The target was prostaglandin E synthase 2 from an asterid plant, possibly a single domain of the protein. Its binding site was a largely helical surface, rich in alanine, valine and leucine, with a few polar side chains.

Target sequence: MAMYFVSTKLKKKHNITDERAALYEAAETWVDALKGREFLGGAKPNLADLAVYGVLRPIRYLKSGRDMVERTRIGDWYADADA

Starting nanobody: QVQLQESGGGLVQAGGSLRLSCAASERISSNLIMGWFRQGPGKEREFAAAIEWSDGNTYYADSVKGRFTISRDNDKNTVYLQMNSLKPDDTAVYYCAALLALLRHLLGLDPLYLYWGQGTQVTVSS

In silico complex, binder last:
């Protein structure tokens, strides 16, 4: 849903930089909130983990999703949530 | 660690007004939505209002629309809730909370909020 809209906007040249920066900043804010835990819910994902992953899962194989994993600290959580 | 602190609660007569403030201990990121929830006696906590930190766009529960106004001051890292035309049913503990903007389609769901204040009591007498 939101990630589909982000992907669509990334195809519009005049908005691409803003949308990528917003994605990366959201990823970093999420990781900050984890405070070193594997999930926000601790050892197991809680409702917030499921909701955030639900928004981010659709881009996991797109360039924007791979770039997000490469350029932010979200990769470990993202891989664990996918499992 | 982001800490949120509410203030401005108190006792007010029906028809009166109060302004609540919520100060953040750190700069509020533009990728956050700041919101207010409230929990009345014997009730579940419910969404009241929220504001996009990035552009100031606002959201209101039907029960407060037209009476409450949420606003922000970026420079002070502070969110405000102006409450007018208060009714006894508005009596509640009001909580400030922060949500990732990417979850805006679910902003009424309190378990999704990352950071919470301790709450401030608002009591509206008849």
């Amino acid at each position: 849903m939101a990630m589909y809209f982000v992907s669509t906007k990334l195809k519009k040249k005049h908005n691409i930089t803003d949308e990528r920066a917003a994605l990366y900043e959201a990823a970093e804010t999420w990781v900050d909130a984890l405070k070193g835990r594997e999930f926000l819910g601790g050892a197991k994902p809680n409702l917030a983990d499921l909701a955030v992953y639900g928004v981010l899962r659709p881009i996991r194989y797109l360039k924007s999703g791979r770039d997000m994993v490469e350029r932010t600290r979200i990769g470990d959580w993202y891989a664990d949530a996918d499992a | 660690q982001v800490q949120l602190q509410e203030s401005g609660g108190g006792l007010v007569q029906a028809g009166g007004s109060l302004r609540l403030s919520c100060a953040a201990s750190e700069r509020i990121s533009s990728n956050l939505i700041m919101g207010w929830f409230r929990q009345g006696p014997g009730k579940e906590r419910e969404f009241a209002a929220a504001i996009e930190w990035s552009d100031g766009n606002t959201y209101y529960a039907d029960s407060v629309k037209g009476r409450f106004t949420i606003s922000r001051d970026n420079d002070k890292n502070t969110v405000y809730l102006q409450m007018n035309s208060l009714k006894p049913d508005d009596t509640a503990v009001y909580y400030c909370a922060a949500l990732l903007a990417l979850l805006r389609h679910l902003l009424g769901l309190d378990p999704l909020y990352l950071y919470w204040g301790q709450g401030t009591q608002v009591t509206v007498s008849s």

All structures were predicted, and every verdict on binding came from computation on those models, not from measurement. Numbering runs sequentially along each chain rather than following an antibody scheme. Each variant was made from the best design so far, called the reference.

The nanobody initially bound mostly through CDR3 in the model, laying Leu100, Leu102, Leu103, Pro111, Leu112, Leu114 and Tyr115 against the target. Asn31 in CDR1 added hydrogen bonds, as did framework Gln1 with target Lys35.

## Variant 1: position 115

Changing tyrosine 115 to tryptophan gave a far poorer predicted binder. The tyrosine had rested against target Ala33, whereas the variant could not be placed reliably on the target. The larger indole ring may have been hard to accommodate there.

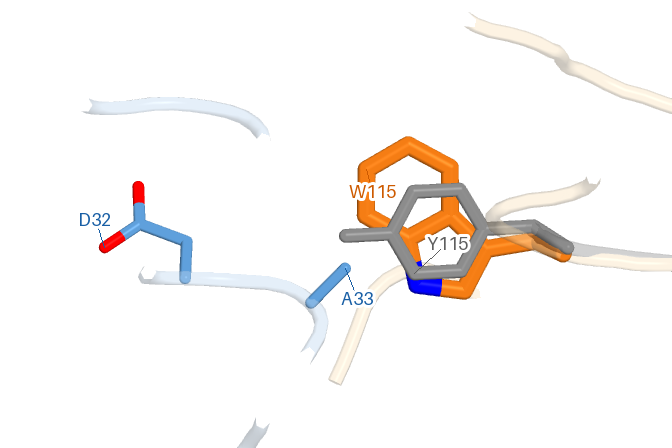
Tyrosine 115 to tryptophan, overlaid on the earlier pose near target Asp32 and Ala33, with the old side chain gray, the new one orange and target residues blue. These views use one predicted model apiece and draw its polar contacts as dashes; some don't hold up in repeat predictions, and the text doesn't count them.

## Variant 2: positions 31 and 106

Asparagine 31 to histidine, together with leucine 106 to serine, produced a better predicted binder, which became the reference. Asn31 had touched target Ala26 and hydrogen-bonded to Thr29 and the Glu25 backbone. Histidine gave up the backbone bond, kept the one to Thr29 and lay against both Glu25 and Ala26.

Binder Leu106 had only grazed target Ala51, and serine made no lasting contact. Elsewhere, binder Leu100 gained target Ala26 while Tyr115 lost its packing on Ala33. A ring that both packs and hydrogen-bonds plausibly suited this partly polar patch, but neither edit was tested alone.

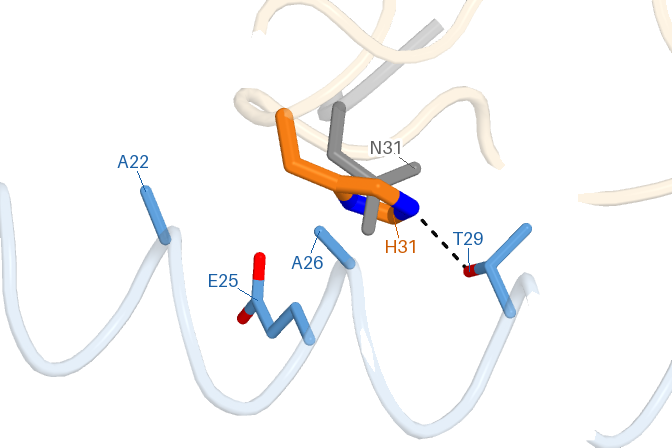
Asparagine 31 to histidine, beside target Ala22, Glu25, Ala26 and Thr29.

## Variant 3: positions 31 and 58

With histidine 31 to aspartate and threonine 58 to proline, the design was a much poorer predicted binder. No dependable pose emerged. Aspartate replaced the ring with a negative charge near target Glu25. Binder Thr58 had no regular target contact, though proline could have distorted CDR2.

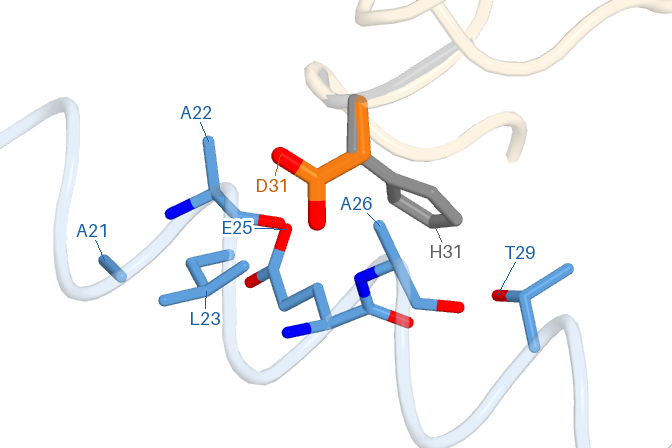
Histidine 31 to aspartate, overlaid on the earlier pose near target Glu25, Ala26 and Thr29.

## Variant 4: positions 30 and 103

Serine 30 to glycine and leucine 103 to tyrosine made a far poorer predicted binder. Binder Ser30 had no consistent partner, but Leu103 had sat against target Ala51 and Val52. The variant's placement was uncertain, and its old contacts made position 103 the likelier cause.

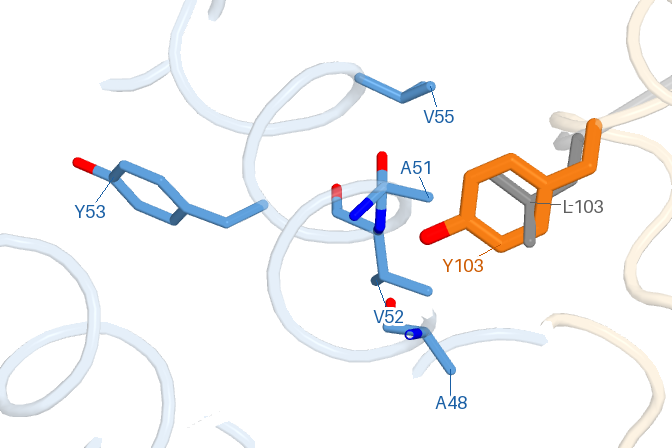
Leucine 103 to tyrosine, overlaid on the earlier pose near target Ala51, Val52 and Val55.

## Variant 5: position 103

Leucine 103 to tyrosine alone also gave a far poorer predicted binder. This edit was therefore enough to unsettle the pose without the glycine. A long, rigid ring tipped with a hydroxyl probably fitted badly against the small nonpolar side chains of target Ala51 and Val52.

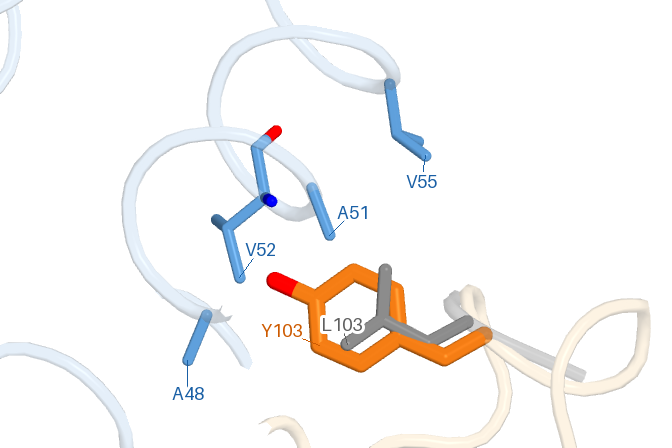
Leucine 103 to tyrosine, superimposed on the earlier pose beside target Ala48, Ala51, Val52 and Val55.

## Variant 6: positions 31 and 114

Combining histidine 31 to arginine with leucine 114 to glutamine left a much poorer predicted binder. Although arginine might in principle pair with target Glu25, no convincing complex formed. Glutamine also put a polar amide where leucine had covered target Trp30 and Ala33, so either edit could have been responsible.

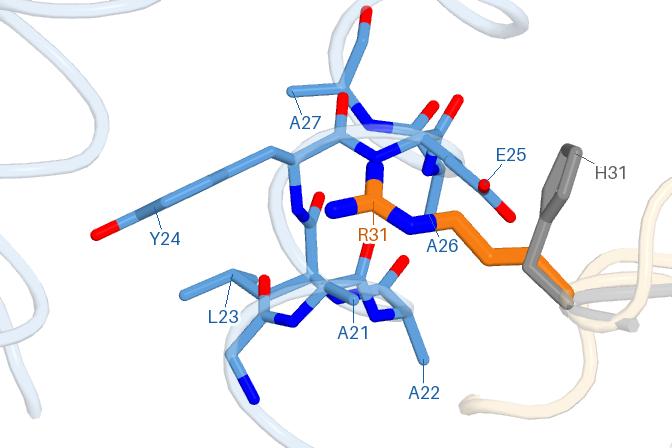
Histidine 31 to arginine, overlaid on the earlier pose near target Ala22, Glu25 and Ala26.

## Variant 7: positions 100 and 102

The variant carrying leucine 100 to serine and leucine 102 to methionine was a far poorer predicted binder. Binder Leu100 had spanned target Ala26, Thr29 and Trp30, while Leu102 had met Val55. The new pose was too uncertain to interpret. Methionine preserved hydrophobic character, making serine the more drastic chemical change.

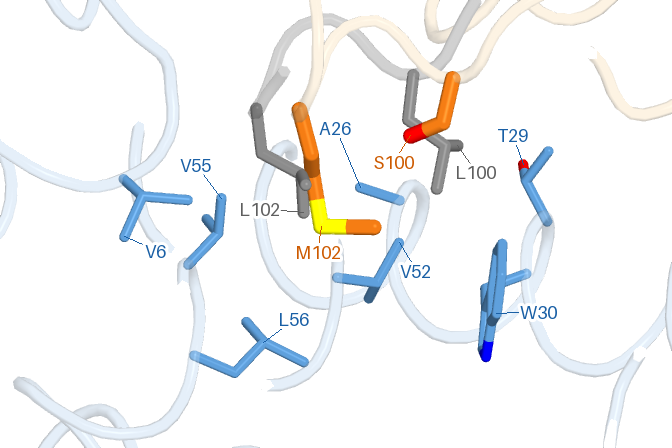
Leucine 100 to serine and leucine 102 to methionine, near target Ala26, Thr29, Trp30 and Val55.

## Variant 8: position 100

On its own, leucine 100 to serine yielded a far poorer predicted binder. The model again lacked a trustworthy pose, so the methionine was not needed for the loss. Small, polar serine presumably could not replace the nonpolar surface that leucine offered target Ala26 and Trp30.

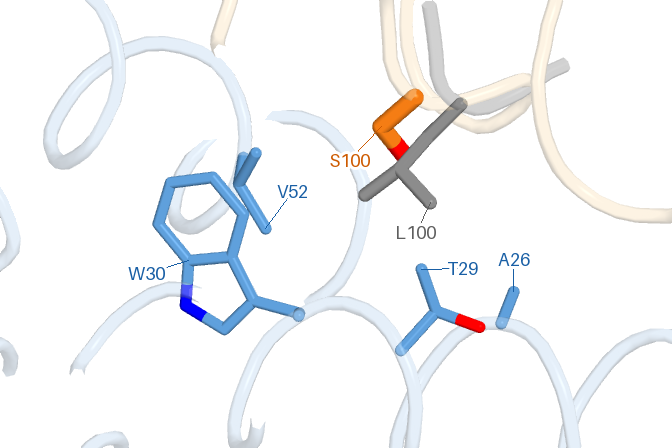
Leucine 100 to serine, with target Ala26, Thr29, Trp30 and Val52.

## Variant 9: position 100

A much poorer predicted binder resulted from changing leucine 100 to proline. Its position on the target was unresolved. Proline is nonpolar, but it is short and constrains the backbone. Together with serine, it suggested that leucine's reach toward target Trp30 mattered.

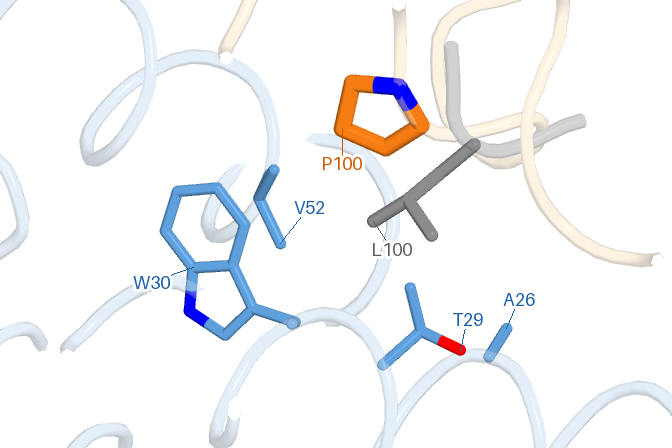
Leucine 100 to proline, with target Ala26, Thr29, Trp30 and Val52.

## Variant 10: positions 31 and 103

Histidine 31 to asparagine, paired with leucine 103 to phenylalanine, gave a far poorer predicted binder. No reliable arrangement was found. Asparagine had been workable in the starting design, so suspicion fell on the aromatic ring near target Ala51 and Val52. If so, the trouble with tyrosine went beyond its hydroxyl, though phenylalanine was never tried alone.

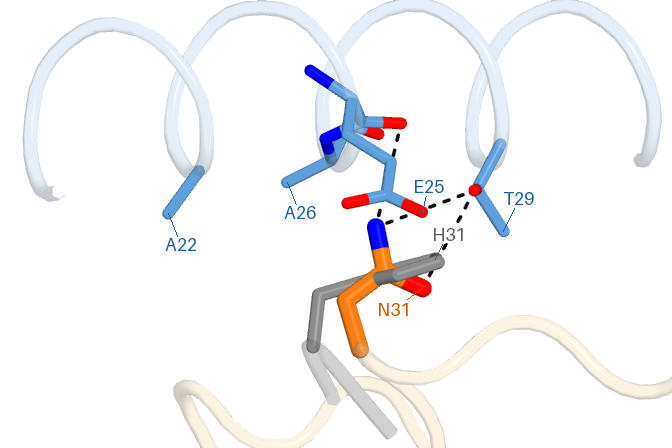
Histidine 31 to asparagine, near target Ala22, Glu25, Ala26 and Thr29.

## Variant 11: position 31

Histidine 31 to aspartate by itself made a much poorer predicted binder. The pose became uncertain even without the CDR2 proline. Histidine had packed against target Glu25 and Ala26 and bonded to Thr29. Because similarly sized, neutral asparagine had supported a pose, repulsion from Glu25 was a reasonable explanation.

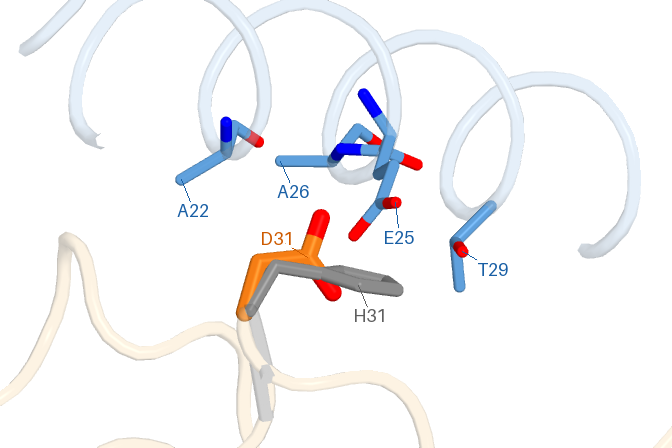
Histidine 31 to aspartate, laid over the earlier pose beside target Ala22, Glu25, Ala26 and Thr29.

## Variant 12: position 32

Changing leucine 32 to arginine gave a better predicted binder, and this became the reference. The leucine in CDR1 had made no stable target contact, and arginine merely brushed target Thr29. So little contact did not explain the gain, although an indirect effect on the loop was possible.

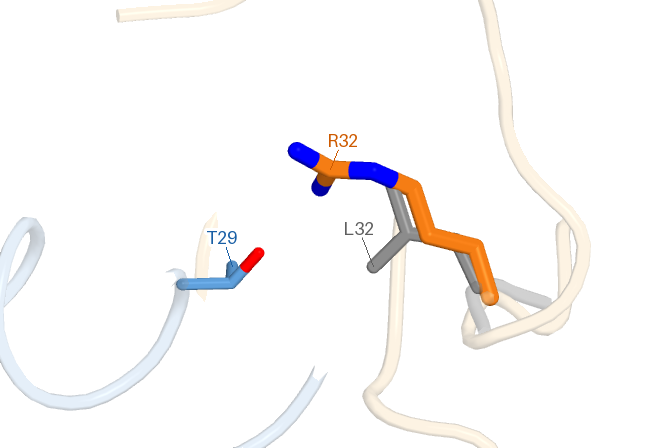
Leucine 32 to arginine, near target Thr29.

## Variant 13: positions 102 and 114

Leucine 102 to proline with leucine 114 to valine produced a far poorer predicted binder. These leucines had covered target Val55, and Trp30 and Ala33, respectively, and the variant found no well-defined pose. Both replacements were nonpolar but shorter, and proline may also have reshaped CDR3. Their effects could not be separated.

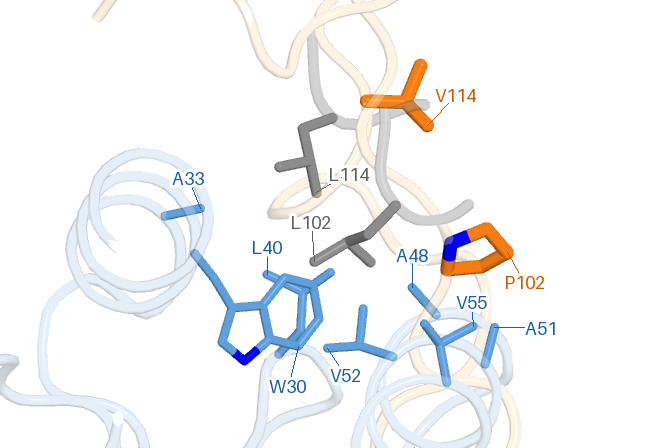
Leucine 102 to proline and leucine 114 to valine, overlaid on the earlier pose near target Trp30, Ala33 and Val55.

## Variant 14: positions 34 and 52

After methionine 34 to leucine and glutamate 52 to aspartate, the design was a comparable predicted binder. Neither position engaged the target consistently, before or after. A hydrogen bond appeared between binder Ser29 and target Glu25 without a clear benefit, and the edits were not kept.

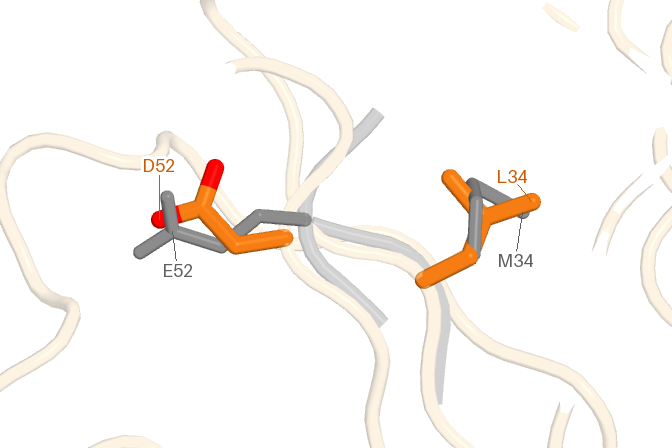
Methionine 34 to leucine and glutamate 52 to aspartate, with no target residue close enough to draw.

## Variant 15: positions 52 and 57

Glutamate 52 to aspartate plus asparagine 57 to serine gave an essentially unchanged predicted binder. Both CDR2 positions remained without steady target partners, which probably explained why these mild edits were tolerated. The reference stayed as it was.

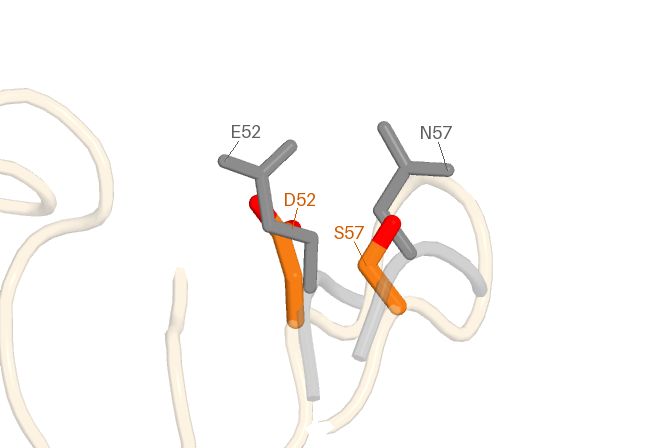
Glutamate 52 to aspartate and asparagine 57 to serine, with no target residue near enough to show.

## Variant 16: positions 103 and 115

Leucine 103 to proline and tyrosine 115 to tryptophan together made a much poorer predicted binder. In this reference, Leu103 reached target Val55 as well as Ala51 and Val52, while Tyr115 only skimmed Ala33. The variant had no credible pose. Proline probably sacrificed the leucine's packing, but the tryptophan had already been damaging alone in the starting design.

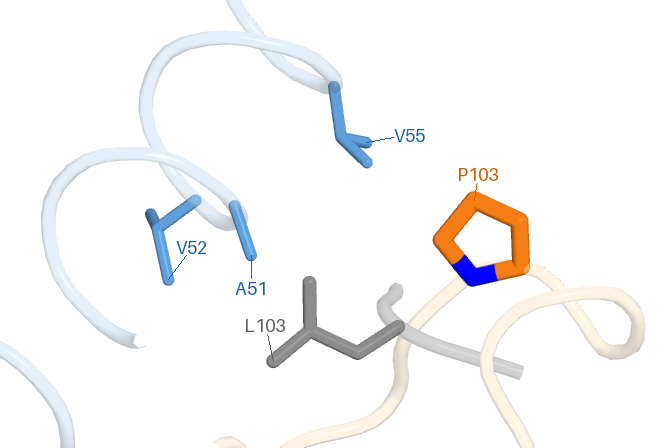
Leucine 103 to proline, overlaid on the earlier pose near target Ala51, Val52 and Val55.

## Variant 17: positions 31 and 114

Histidine 31 to asparagine combined with leucine 114 to alanine resulted in a far poorer predicted binder. His31 had lain against target Ala22, Glu25, Ala26 and Thr29, and Leu114 against Trp30 and Ala33. Shrinking both side chains left the complex ill-defined, plausibly through lost packing, though neither edit's share was known.

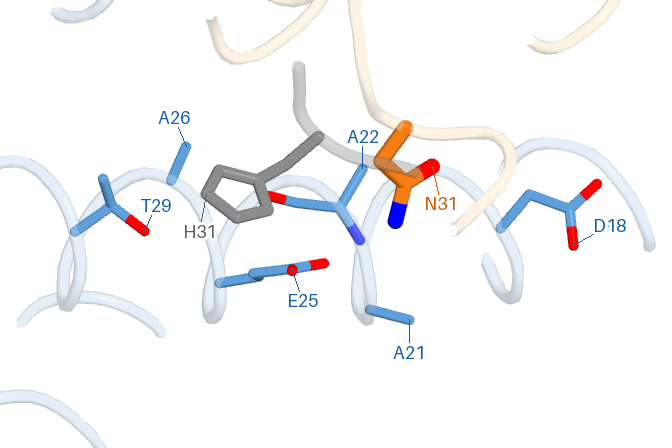
Histidine 31 to asparagine, beside target Ala22, Glu25, Ala26 and Thr29.

## The resulting design and its target

The best design was variant 12, carrying asparagine 31 to histidine, leucine 32 to arginine and leucine 106 to serine. It was a far better predicted binder than the start, with a moderately confident modelled interface.

Final nanobody: QVQLQESGGGLVQAGGSLRLSCAASERISSHRIMGWFRQGPGKEREFAAAIEWSDGNTYYADSVKGRFTISRDNDKNTVYLQMNSLKPDDTAVYYCAALLALLRHSLGLDPLYLYWGQGTQVTVSS

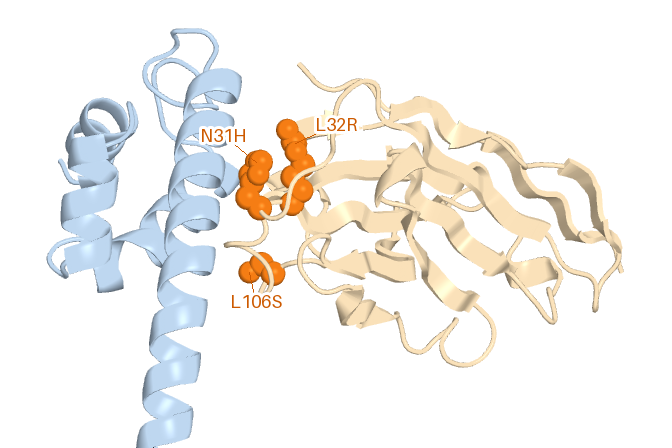
The final complex, with the target pale blue, the binder pale orange and side chains that differ from the start as orange spheres.

The predictions favored a leucine-rich CDR3 spread over the target's helices. The clearest cases were binder Leu100, on target Ala26, Thr29 and Trp30, and binder Leu103, on Ala51, Val52 and Val55. Binder Leu102 covered target Val55 and Leu114 covered Trp30 and Ala33, though both were edited only in combinations. Binder Pro111 and Leu112, never edited, met target Leu47, with Leu112 also reaching Ala48 and Ala51.

In CDR1, the favored design had histidine at 31, packing along the target helix and hydrogen-bonding to Thr29, with arginine beside it at 32. Mild edits at binder positions 34, 52 and 57 made little difference. The models argued against aspartate at 31, serine or proline at 100, tyrosine at 103 and tryptophan at 115. Overall, they favored medium-sized aliphatic side chains on the hydrophobic patch and no negative charge facing target Glu25.